# A nanobody against Septum-promoting GTP-binding protein 1

Our target was Septum-promoting GTP-binding protein 1: MEDQPQHSVALKIGLIGDSQIGKTSLMVKYVEGTFDEDYIQTLGVNFMEKQISIRNTSITFSIWDLGGQKEFINMLPLVSNDAVAILFMFDLTRKSTLNSIKEWYRQARGFNRTAIPFLVGTKYDQFIDLPMEDQAEITLQALKFGRAMKAPIIFTSTSKSINVQKIFKVILSKAFDLKLNIPEITNVGEPILIYQST

The binder began as this nanobody: EVQLVESGGGLVQPGGSLTLSCAASGSTFGLQEMAWYRQAPGKKRELVAGISSNGIANYMDSVKGRFTISRDNAKNSVYLQMNSLRAEDTAVYYCTAQVRRRGLLYTLLYWGQGTLVTVSS

Numbering runs sequentially along each chain, without an antibody scheme. The site spanned target strands carrying S8 to K12, F47, E49 and W64, helical patches around L78 and F176, and a loop containing D82. The binder's CDR3 ran alongside target S8 to A10, its CDR2 lay against W64 and L78, and its framework met F47 and E49. All the structures and outcomes you will see were computed predictions, not measurements.

## A57Y+L109N

Binder A57 grazed target L78, while binder L109 paired its backbone with target S8 and rested against S8 and V9. Changing them to tyrosine and asparagine ranked far lower than the start. The variant had no reliable pose, so neither substitution could be singled out.

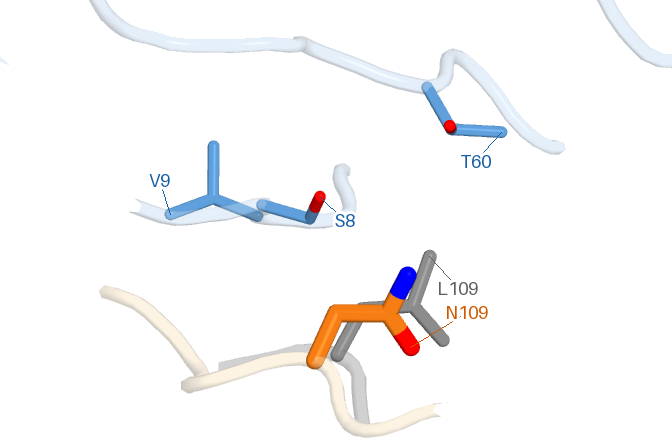
L109N laid onto the earlier pose, with the old side chain gray, the new one orange, and target S8, V9 and T60 blue. These views use one predicted model apiece and draw its polar contacts as dashes; only those that persist from model to model count as bonds in the text.

## L108R

Next door, binder L108 only brushed target S8 and V9. Arginine here was predicted to weaken binding. No clear binding arrangement emerged, and the leucine's faint contacts did not explain the loss.

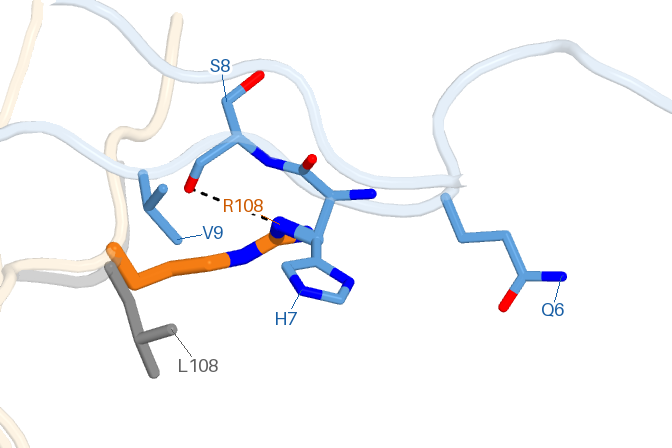
L108R beside target Q6, H7, S8 and V9.

## I56E+Y106H

Binder I56 lay against target P77 and L78, and binder Y106 against target V9 and F176. Glutamate and histidine in their places were predicted to destabilize the complex severely. The pose became uncertain. Both patches were nonpolar, so either substitution may have been too polar for its surroundings.

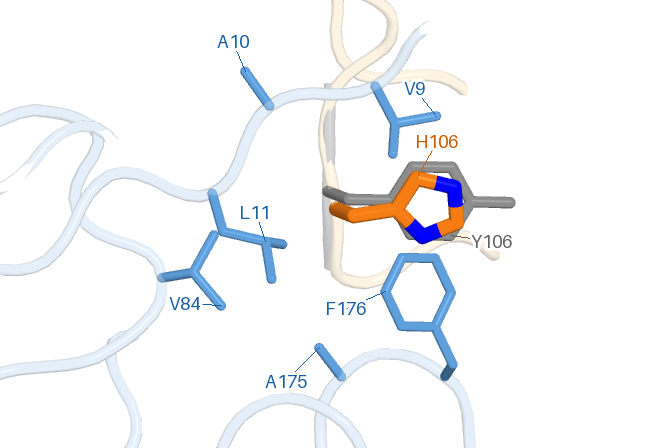
Y106H among target V9, A10, L11, V84, A175 and F176.

## R100K

In CDR3, R100 donated a hydrogen bond to the backbone of target D82. With lysine, the variant ranked about level, and the start remained the running best. K100 made no lasting target contact, suggesting that this bond was dispensable, at least with the positive charge preserved.

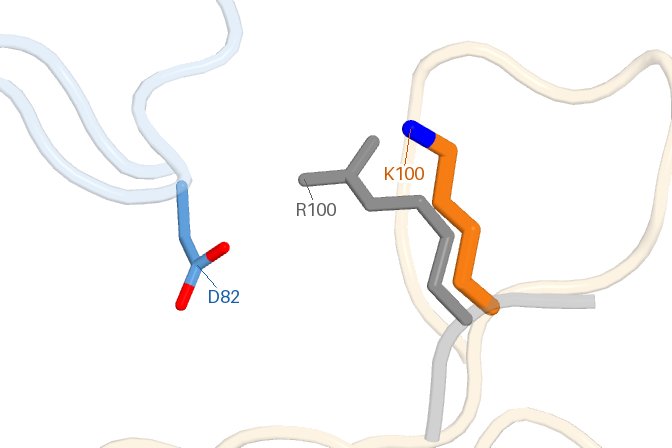
R100K near target D82.

## R100Y+L109Y

Tyrosines now replaced both binder R100, bonded to target D82, and binder L109, seated against target S8 and V9. Predicted binding weakened sharply. With no dependable pose, either ring, or the lost charge, could have been responsible.

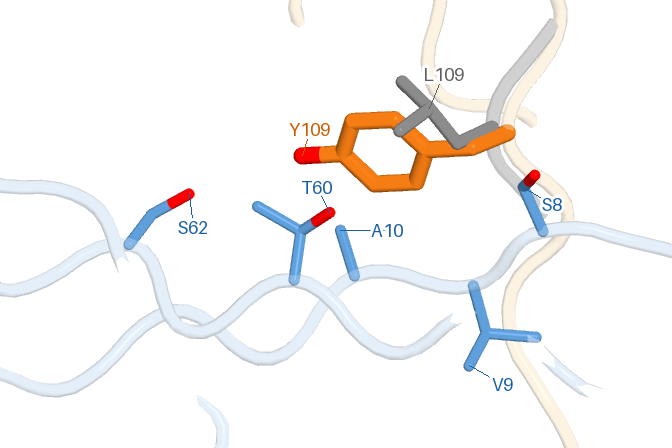
L109Y laid onto the earlier pose, with target S8, V9, A10, T60 and S62.

## R100H+T107F

This variant put histidine at binder R100, the partner of target D82, and phenylalanine at binder T107, whose backbone and hydroxyl both bonded to the backbone of target A10. It ranked lower and could not be placed with confidence. Phenylalanine lacks that hydroxyl, a plausible cost, though the histidine may also have mattered.

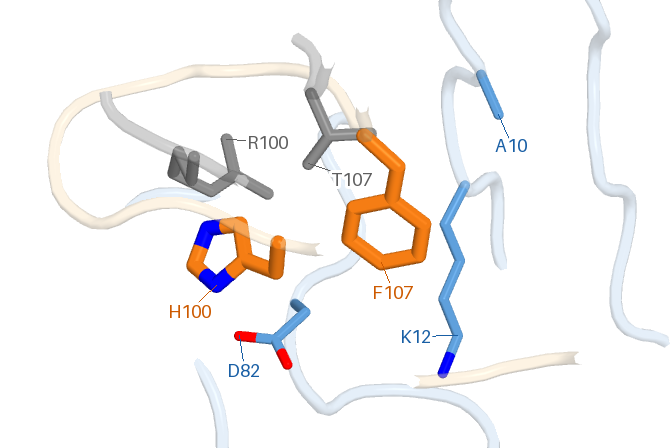
T107F and R100H with target A10, K12 and D82.

## L109Y

Here tyrosine alone replaced the CDR3 leucine lying along target S8 and V9. The substitution was predicted to impair binding greatly, again leaving the pose unresolved. It therefore sufficed for a large loss without R100Y. Perhaps a broad, rigid ring fitted poorly beside the paired backbones.

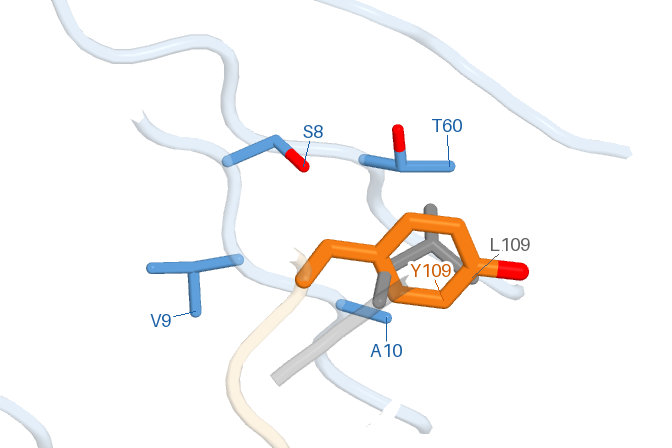
L109Y beside target S8, V9, A10 and T60.

## N54S+N58E

Over in CDR2, N54 skimmed target N81, and N58 leaned on target W64. Swapping in serine and glutamate ranked far lower, so the start still stood. No trustworthy pose resulted. A negative charge beside the tryptophan may have been costly, although the serine's effect was not separated.

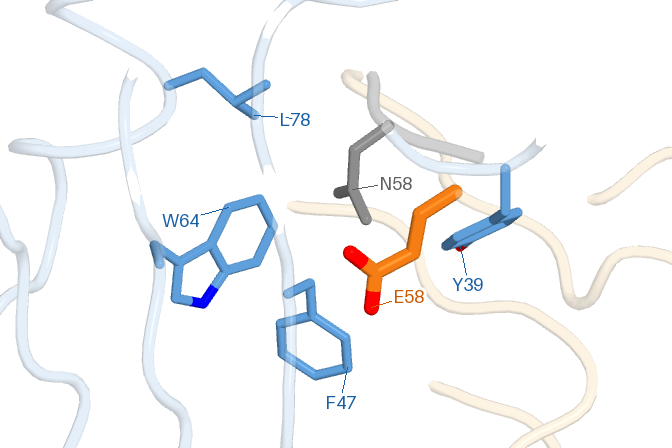
N58E among target Y39, F47, W64 and L78.

## S52Q

Binder S52, also in CDR2, had no consistent contact with the target. Glutamine was predicted to improve binding, and this variant became the running best. Q52 lightly touched target K12, L78 and N81, while binder I56 lost its contact with target P77. The longer side chain probably reached a surface that serine could not.

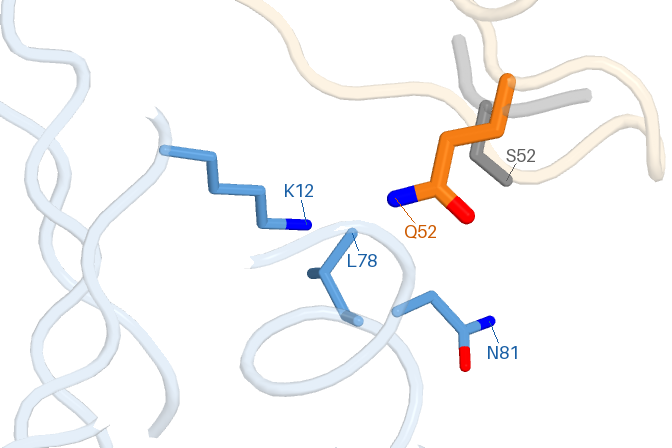
S52Q with target K12, L78 and N81.

## N58F+L109R

With Q52 in place, phenylalanine replaced binder N58 beside target W64, and arginine replaced binder L109 beside target S8 and V9. The pair ranked far higher and was carried forward.

F58 packed against target W64 and L78. R109 kept the backbone bond to target S8, adding a salt bridge to E49 and a hydrogen bond to S62. The pose shifted too: binder Q52 settled against target L78 and bonded to its backbone, and binder Y110 met target H7. A ring on a nonpolar patch and a flexible cation reaching an acid both made chemical sense, but this variant could not divide the credit.

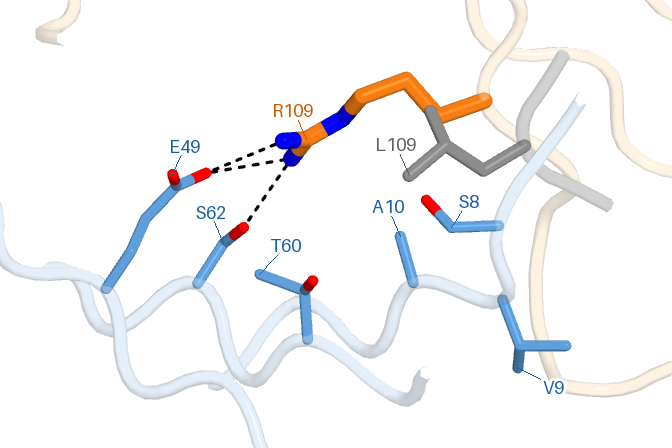
L109R with target S8, V9, A10, E49, T60 and S62.

## Q32Y

In the running best, Q32 of CDR1 touched target D82 and hydrogen-bonded to it. Tyrosine was predicted to destabilize the complex and was not kept. Y32 found no steady partner, and binder R100 traded its bond to target D82 for bonds to A83 and T114. Binder M60 gained target F47, while binder Y106 lost target L11. Losing the hold on D82 was a likely cause.

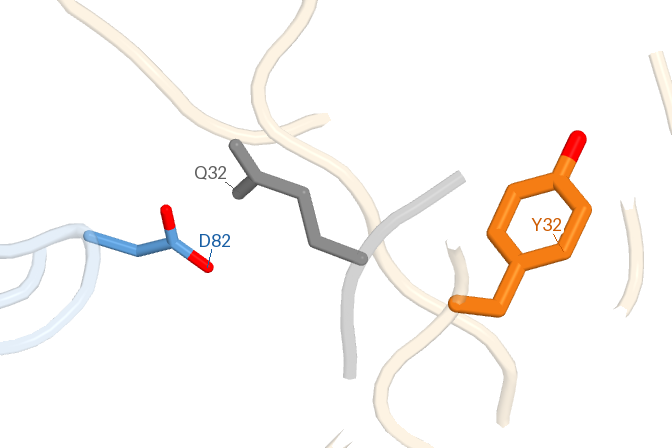
Q32Y near target D82.

## Q52F+I56F

Binder Q52 hydrogen-bonded to target N81 and the L78 backbone, and binder I56 rested on L78. Turning both into phenylalanine ranked far lower. Yet both rings made contact, F52 with target L78 and N81, and F56 with P77 and L78. That packing apparently could not repay the loss of Q52's hydrogen bonds, along with the bond from binder Q32 to target D82.

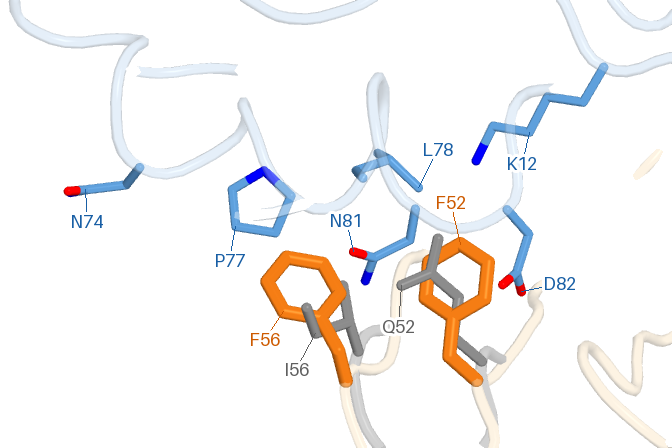
Q52F and I56F with target K12, N74, P77, L78, N81 and D82.

## F58V+R100I

Valine replaced binder F58, which covered target W64 and L78, and isoleucine replaced binder R100, bonded to the backbone of target D82. A steep weakening of binding was predicted, with no convincing pose. Valine may have been too small for the patch, but removing the arginine could also have contributed.

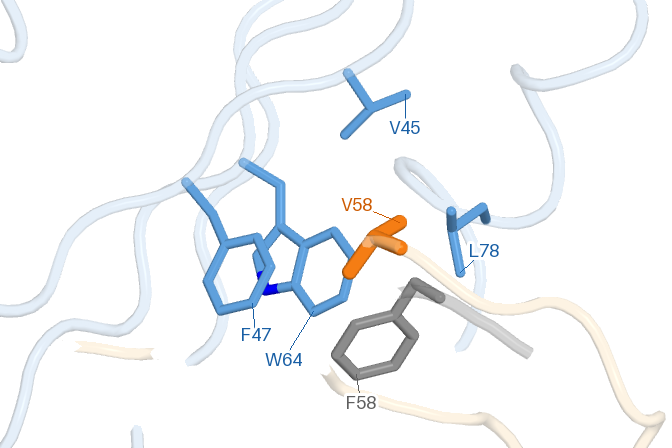
F58V among target V45, F47, W64 and L78.

## E33D

Binder E33, in CDR1, made only glancing contact with target W64. Shortening it to aspartate left predicted binding essentially unchanged, and the running best kept E33. D33 sat near the like charge of target D82, while binder I56 gained target P77 and binder F58 gained target F47. These effects may have cancelled.

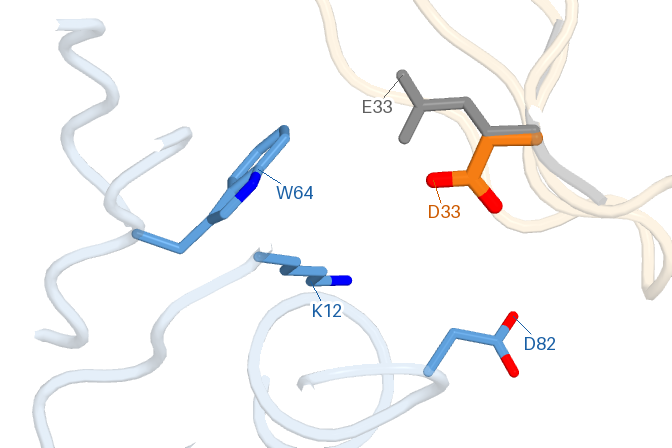
E33D with target K12, W64 and D82.

## A57P+Q98E

Binder A57 by now had no regular target contact, and binder Q98 just grazed target A10. Proline and glutamate together were predicted to stabilize the complex, giving a new running best. P57 brushed target L78, E98 still grazed A10, and binder F58 gained target F47. Proline might have steadied CDR2, but these sparse contacts did not establish which substitution helped.

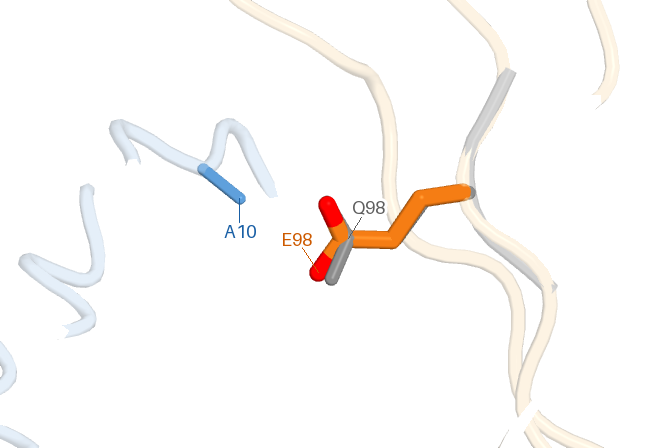
Q98E near target A10.

## Q32N+R109L

This variant shortened binder Q32, bonded to target D82, and restored leucine at binder R109, whose side chain engaged target E49 and S62. It ranked far below the running best. N32 kept the hydrogen bond but lost its packing. L109 retained the backbone pairing and lay against target S8 and V9, without the links to E49 and S62. Their loss probably mattered, although Q32N could have shared the blame.

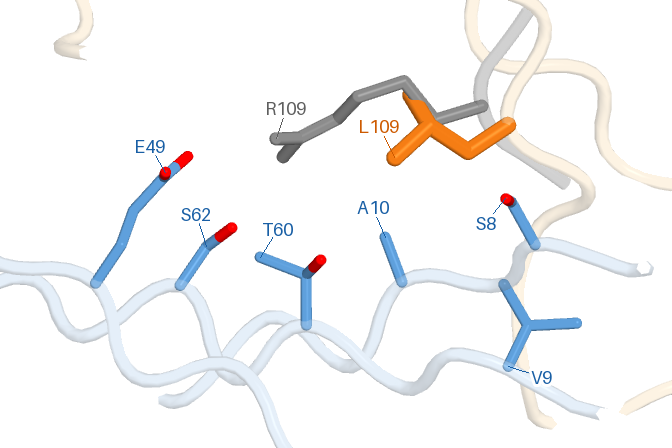
R109L with target S8, V9, A10, E49, T60 and S62.

## S52Q+A57P+N58F+Q98E+L109R

The overall best design carried these substitutions, ranked far higher than the start, and had a confidently predicted interface.

Its sequence was: EVQLVESGGGLVQPGGSLTLSCAASGSTFGLQEMAWYRQAPGKKRELVAGIQSNGIPFYMDSVKGRFTISRDNAKNSVYLQMNSLRAEDTAVYYCTAEVRRRGLLYTLRYWGQGTLVTVSS

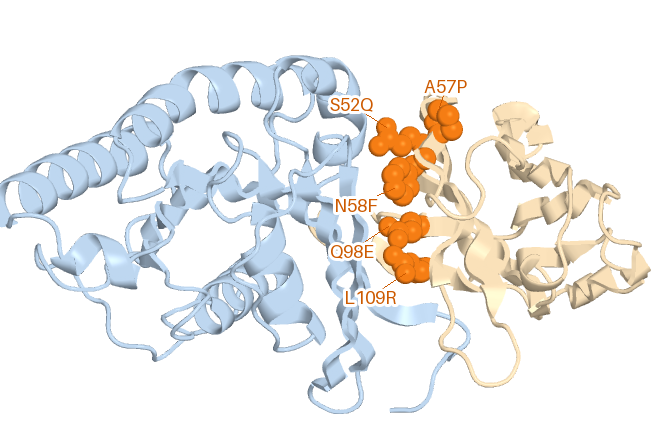
The whole final complex, with the target pale blue, the binder pale orange, and side chains that differ from the start as orange spheres.

So what did this target want from a binder? The predictions favored CDR3 backbone pairing, from binder 107 and 109 to target A10 and S8. The best design combined this with threonine at 107, a long cation at 109 reaching target E49, and an aromatic Y106 against target V9, L11 and F176.

They also favored a ring at binder 58 over target V45, F47, W64 and L78, with P57 and the nonpolar I56 alongside. Glutamines at binder 52 and 32 supplied hydrogen bonds to target L78, N81 and D82, while framework Y37 and L47 met target E49 and F47.

The predictions disfavored tyrosine at binder 32 or 109 and arginine at 108. Paired substitutions argued, less directly, against acids at 56 or 58, a small side chain at 58, rings replacing the hydrogen-bonding side chains at 52 or 107, and giving up the positive charge at 100.